Engineer: The target is a DNA-binding protein from Bacillales, possibly one domain of it: MKEIDKYMFLQEAAIRWGIPYETVKNKVKPSLVKEEQINSMIKRGLIKYFEPPRDPNRIYKRDQKTWLVSIDAMHEWFGEPKNKE

The starting nanobody, numbered sequentially along its chain, is: QVQLVESGGGSVQAGGSLRLSCVASGDTNIILVLGWFRQAPGKEREGVAALPKLSRKTYYADSVKGRFTVSLDNAKNTVYLQMNSLKPEDTALYYCAAYVDTPDGDDDEGENVYWGQGTQVTVSA

The two are predicted to dock like this:
């Protein structure tokens, strides 16, 4: 397994684990998960996001973060995948 | 539910400084982005600064860049706007705003913005 293959986009991870996209997304939603927990996983290198520059006039526009999650993050959240490679 | 209360407005001469504060209360964990807007008489409301809570990166309107600084004291749930080198054209009612996440919204439509009542800033020549 190449190093880059240890990381997935959220929809990719959901398909691989056989769980709904929203269930995976909920692990990084501030309304459902404390900021300190999300930050801890980022600092441990288990998840990462990219956020494009934001226009102050568009504060109310949808969140544009793109998340990558590791196999280790998915194991910590959900255990072993149902949809094996 | 999030409540926002601004303070620190007032009158100052051009070249002066003011620091605005906005205290957030209620369900503050759901805040995604904190921001400052302003509206001068006869003009549309405009965004001044934005601070996504997770990244803590700051974004500014071109008209205030280099003069204004937004910051967050997360322990006090307080966002600040430090306004330096003030100009008469900065005269406006300044609003704190919070864009929040919702449990049942998706990323496309989880838009819920709470506004403070505003604090007046007046800059005289």
């Amino acid at each position: 397994m190449k190093e880059i293959d240890k990381y997935m986009f959220l929809q990719e991870a959901a398909i691989r684990w056989g769980i709904p996209y929203e269930t995976v997304k909920n692990k990084v939603k501030p309304s459902l998960v404390k900021e300190e927990q999300i930050n801890s996983m980022i600092k441990r290198g288990l998840i990462k996001y990219f956020e494009p520059p934001r226009d102050p006039n568009r504060i109310y526009k949808r969140d544009q973060k793109t998340w990558l999650v590791s196999i280790d993050a998915m194991h910590e959240w959900f255990g072993e995948p149902k949809n094996k490679e | 539910q999030v409540q926002l209360v601004e303070s620190g407005g007032g009158s100052v001469q051009a070249g002066g400084s003011l620091r605005l504060s906005c205290v957030a209360s209620g369900d503050t964990n759901i805040i995604l982005v904190l921001g400052w807007f302003r509206q001068a008489p006869g003009k549309e409301r405009e965004g001044v600064a934005a601070l996504p809570k997770l990244s803590r990166k700051t974004y500014y309107a071109d008209s205030v860049k280099g003069r204004f600084t937004v910051s967050l004291d997360n322990a006090k749930n307080t966002v600040y706007l430090q306004m330096n080198s003030l100009k008469p054209e900065d005269t406006a009612l300044y609003y704190c705003a919070a864009y929040v996440d919702t449990p049942d919204g998706d990323d496309d439509e989880g838009e819920n913005v709470y506004w403070g009542q505003g604090t007046q800033v007046t800059v005289s020549a």

Analyst: Every structure and binding effect described here is a computational prediction, not a measurement.

Engineer: What does D101Y do? This CDR3 aspartate forms a salt bridge with target K29 and hydrogen-bonds to target S31.

Analyst: It scores far below the start, and the model cannot place it reliably. Tyrosine removes the charge and adds bulk, probably disrupting a polar anchor this design relies on.

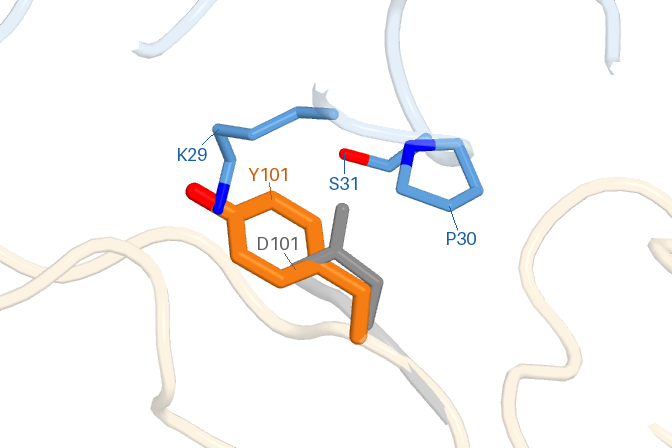
D101Y near target K29, P30 and S31, with the old side chain gray, the new one orange and target residues blue. The close-ups each come from a single predicted structure, whose polar contacts are dashed; a bond that most other predictions lack is treated as absent in the text.

Engineer: And S55A, E111K and V113L together? In CDR2, S55 hydrogen-bonds to target Y49 and E51. In CDR3, E111 grazes target Y60 and V113 rests against it.

Analyst: The predicted effect is negative, with no dependable binding arrangement. Losing the serine hydroxyl may matter, but no replacement is isolated.

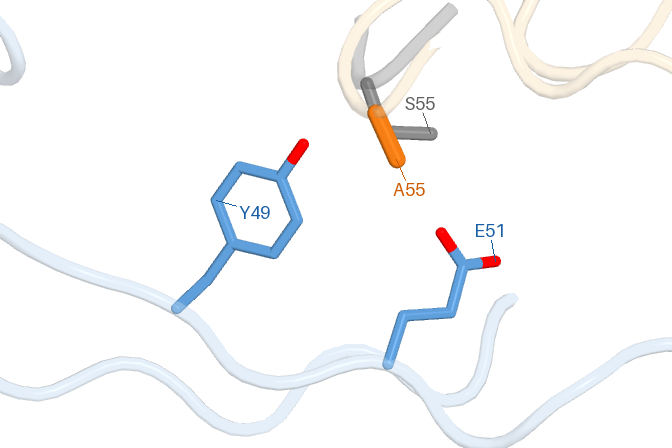
S55A beside target Y49 and E51.

Engineer: What about P52L, D101R and E111D? P52 in CDR2 lies against target E51, D101 holds target K29 and S31, and E111 skims target Y60.

Analyst: The calculation strongly disfavors this variant and leaves its placement uncertain. Arginine could repel target K29, though the other replacements may contribute.

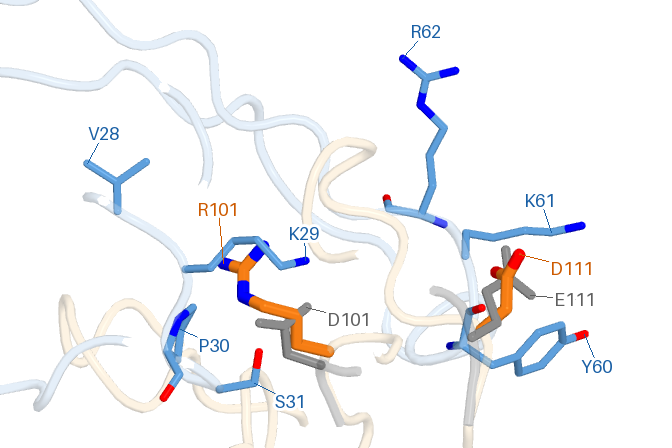
D101R and E111D with target K29, S31 and Y60.

Engineer: How does L32F fare? That CDR1 leucine touches target P30.

Analyst: It is less likely to bind, by the model, and has no trustworthy fit. The larger ring may lack room in these surroundings.

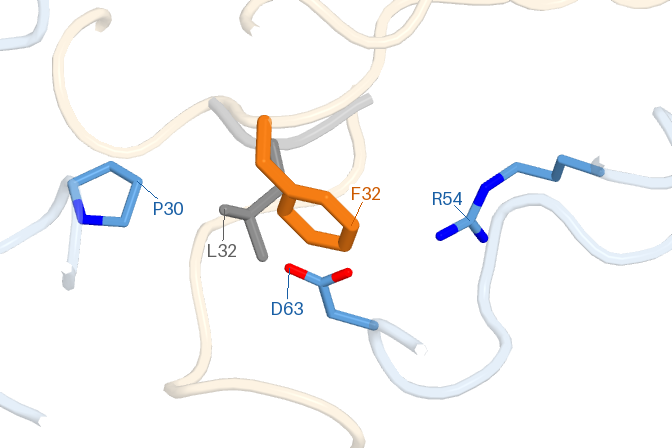
L32F near target P30, R54 and D63.

Engineer: And G35Q, where a CDR1 glycine only brushes target I59?

Analyst: It scores far above the start and becomes the best design so far. Glutamine hydrogen-bonds to the backbone of target P56, plausibly bridging a gap glycine leaves open. Binder Y99 also gains a bond to the backbone of target K61, though a few packing contacts disappear.

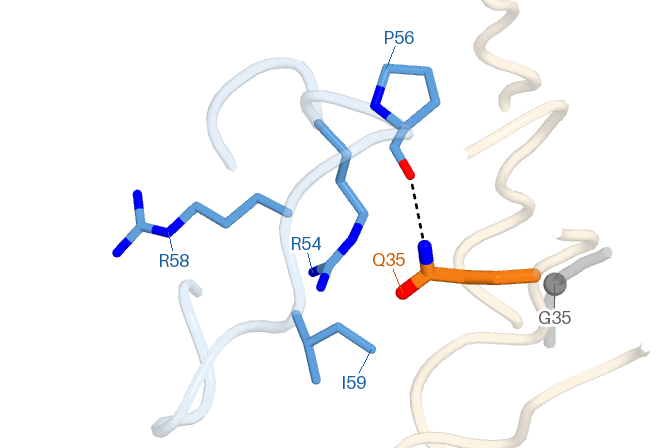
G35Q with target P56, R58 and I59.

Engineer: With Q35 in place, what does D101Y do? The aspartate still holds target K29 and S31.

Analyst: It is predicted to weaken binding greatly, again without a reliable placement. The aspartate's bonds apparently still matter.

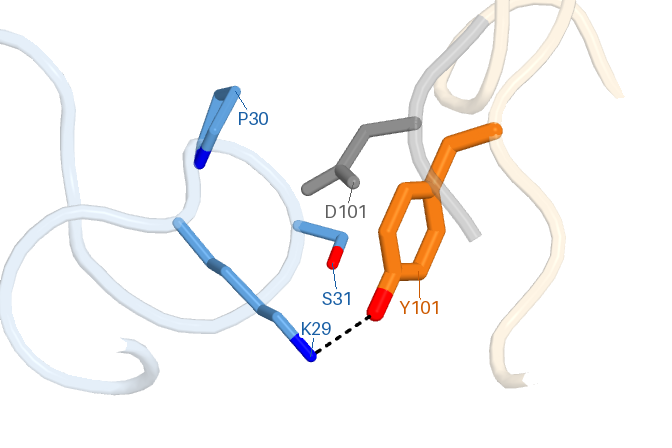
D101Y beside target K29, P30 and S31.

Engineer: What about V33E? This CDR1 valine sits against target R54.

Analyst: It scores below the best design so far. Glutamate forms salt bridges with target R54 and R62, but approaches the like-charged target E51. The nanobody shifts and Q35 loses its backbone bond, costs that probably outweigh the new bridges.

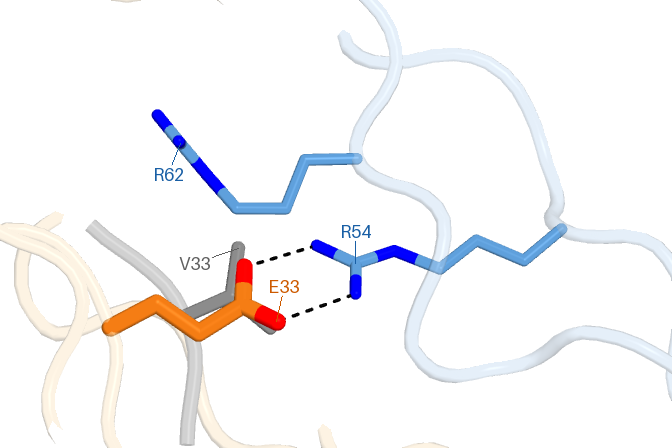
V33E with target R54 and R62.

Engineer: And Q35G, Y99D and T102S? Q35 bonds to target P56. In CDR3, Y99 packs along target Y60 to R62 and bonds to the backbone from K61 to D63, while T102's backbone bonds to target K29.

Analyst: The predicted effect is strongly negative, and no convincing complex emerges. Undoing the helpful glutamine likely contributes; the other replacements cannot be judged separately.

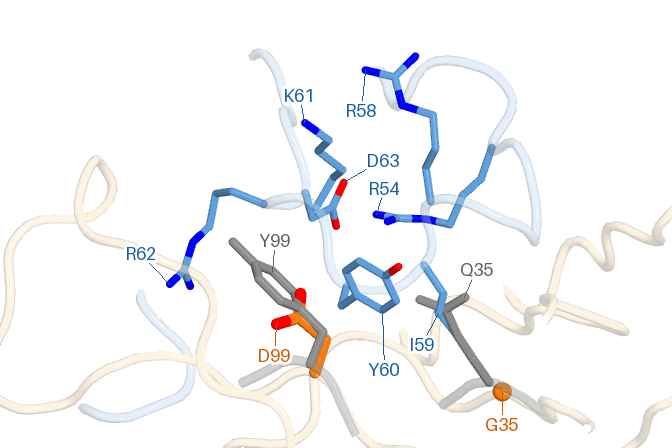
Y99D and Q35G with target R58 through D63.

Engineer: How about L32D? The leucine now contacts target P30 and D63.

Analyst: This variant is much less likely to bind, by the model, which finds no settled orientation. Aspartate probably sacrifices nonpolar packing while bringing negative charge near target D63.

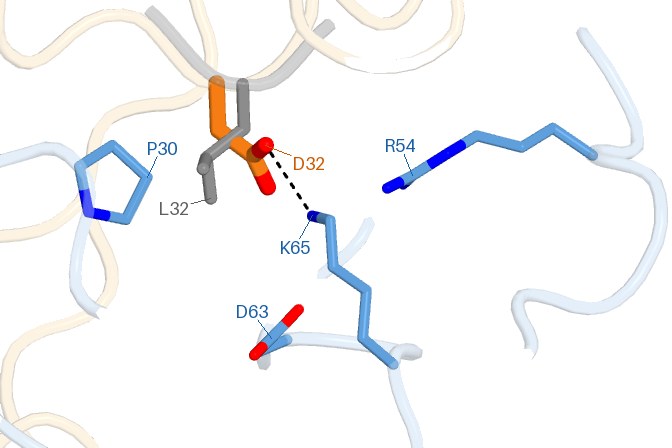
L32D near target P30 and D63.

Engineer: What does Y59G do? This CDR2 tyrosine lies across target P53, R54 and P56.

Analyst: It scores far below the best design so far. Glycine hardly reaches target R54 and P56, and binder R56 loses its salt bridge with target E35. Hydrogen bonds appear elsewhere, but seemingly cannot replace a broad ring against this proline-rich loop.

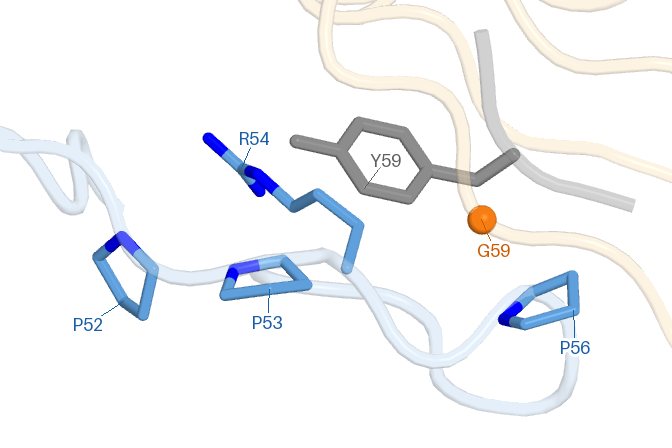
Y59G with target P53, R54 and P56.

Engineer: And V113M? The valine now makes only glancing contact with target I59.

Analyst: Predicted binding is essentially unchanged, so valine stays. Methionine packs against target I59, but Q35 loses its backbone bond and Y99 its packing with target Y60, perhaps cancelling the gain.

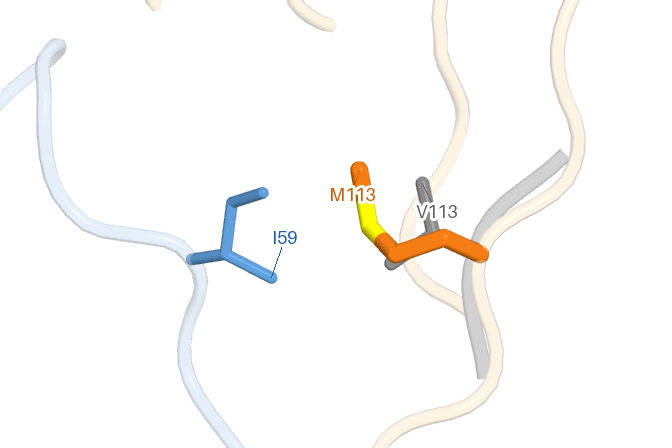
V113M beside target I59.

Engineer: What about Y59H, Y99H and E111R? The tyrosines cover the target loop around R54 and K61, respectively, and E111 has no lasting contact.

Analyst: The calculation disfavors it heavily and offers no dependable structure for the pair. Smaller rings may pack less well, and arginine may suit this basic loop poorly, but the causes are inseparable.

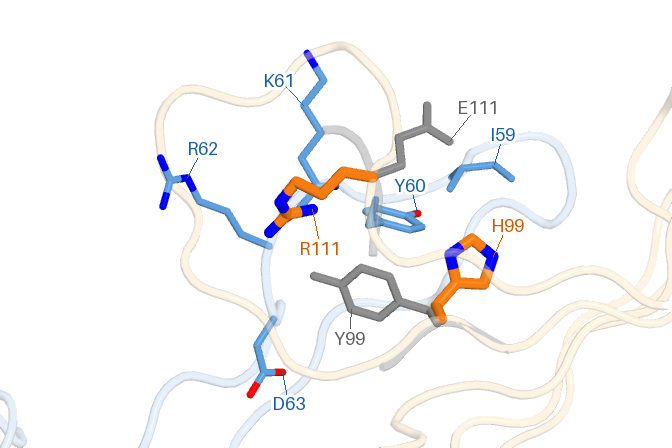
Y99H and E111R with target I59 through D63.

Engineer: And L32F, V33Q and Y99F? L32 touches target P30 and D63, V33 touches target R54, and Y99 lines target Y60 to D63.

Analyst: Together they are predicted to strengthen binding, and all carry forward. F32 packs against target Y60, R62 and D63, Q33 stays against target R54, and F99 contacts target I59 and Y60. Q35 gains a bond to the backbone of target R58, while D101 lets go of target K29 and S31. F32 may now fit because its neighbors differ, though no single replacement earns the credit.

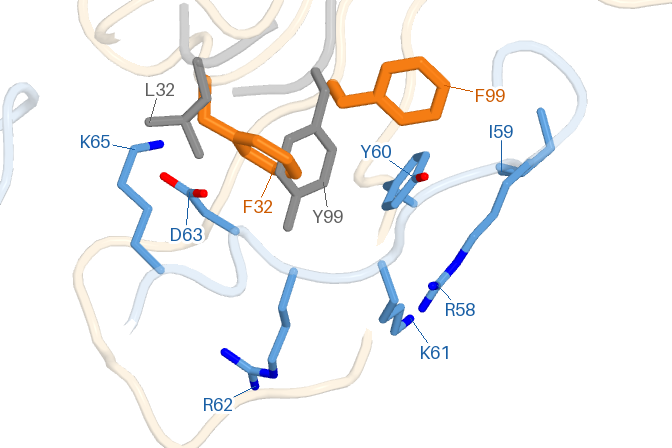
Y99F and L32F with target I59, Y60, R62 and D63.

Engineer: What does F32K do to that ring's place against target Y60, R62 and D63?

Analyst: It is much less likely to bind, by the model, and its position is unresolved. Lysine lacks the flat packing surface and may repel target R62.

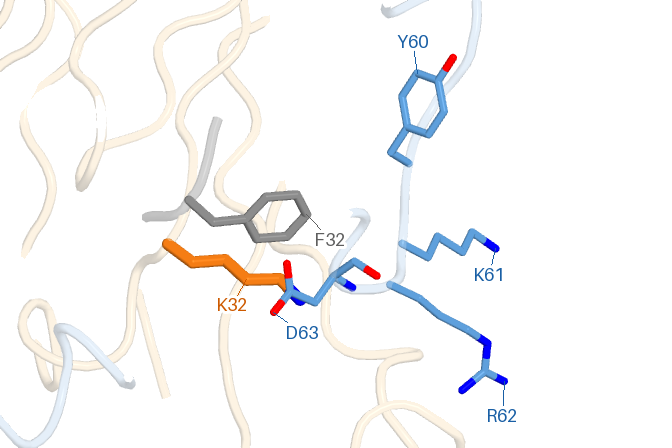
F32K near target Y60, R62 and D63.

Engineer: How about F32H, D107T and D108A? F32 fills that same site, while the CDR3 aspartates just graze target R62 and K61, respectively.

Analyst: This scores far below the best design so far, without a credible fit. A more polar ring or the loss of negative charge near basic target residues could be responsible.

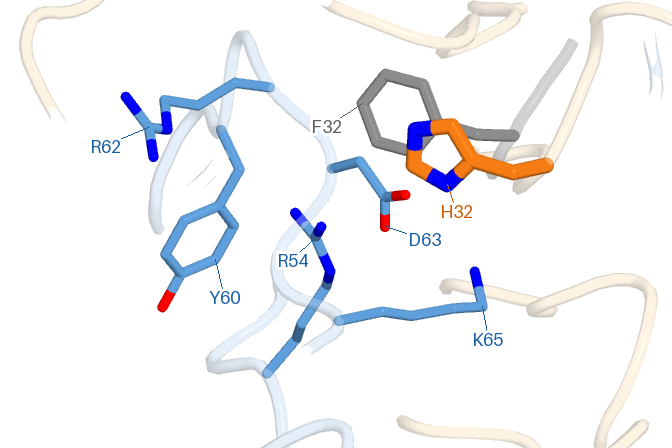
F32H with target Y60, R62 and D63.

Engineer: And F99E, D101Y and G110S, all in CDR3? F99 packs against target I59 and Y60, D101 now only skims target R62 and D63, and G110 brushes target K61.

Analyst: The calculation favors this variant, and all three stay. E99 touches target Y60 and hydrogen-bonds to its backbone. Y101 spreads over target K29, P30, S31 and D63, hydrogen-bonding to D63, while S110 remains peripheral. Tyrosine may be acceptable now because D101 has already lost its anchoring bonds, but its own share is unknown.

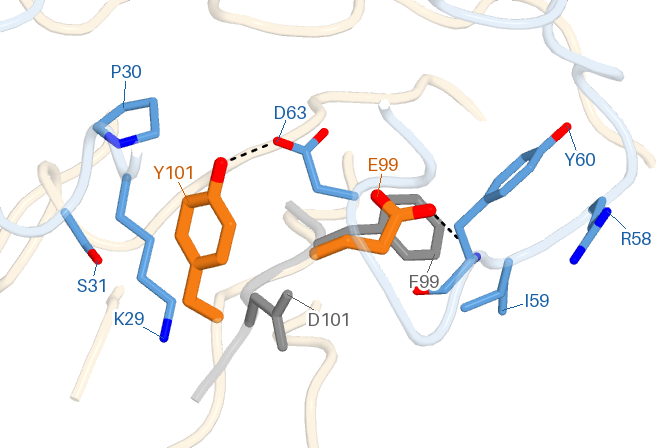
D101Y and F99E with target K29, P30, S31, Y60 and D63.

Engineer: Which design comes out best overall?

Analyst: That one, which scores far above the start and has a confidently predicted interface. It carries L32F, V33Q, G35Q, Y99E, D101Y and G110S: QVQLVESGGGSVQAGGSLRLSCVASGDTNIIFQLQWFRQAPGKEREGVAALPKLSRKTYYADSVKGRFTVSLDNAKNTVYLQMNSLKPEDTALYYCAAEVYTPDGDDDESENVYWGQGTQVTVSA

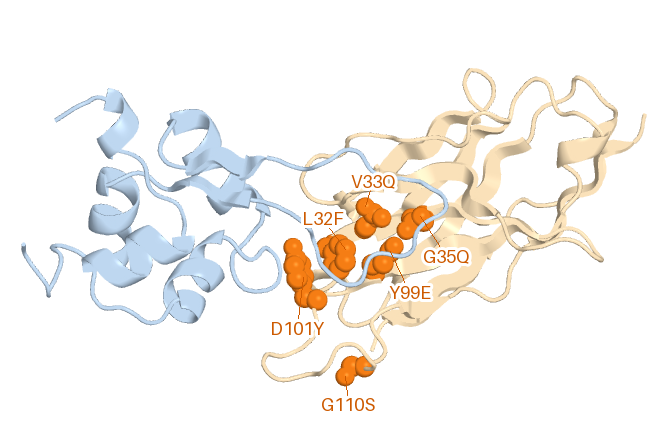
The final complex, with the target pale blue, the binder pale orange and side chains that differ from the start as orange spheres.

Engineer: So what does this target want from a binder?

Analyst: The predictions favor packing and backbone hydrogen bonds along the target loop from P53 to D63. The clearest evidence supports glutamine at binder position 35, reaching that backbone, and tyrosine at 59, covering target P53 and R54.

Binder F32, neutral Q33, E99 and Y101 are favored in combination, although F32 and Y101 each fare poorly alone in earlier designs. Among unchanged binder residues, L54 packs against target Y49 and W67, S55 bonds to target E51, and R56 and D108 pair with target E35 and R62, though their individual worth is untested.

The predictions argue against charge at binder position 32, glutamate at 33, glycine at 35 or 59, and replacing D101 while it still anchors target K29 and S31.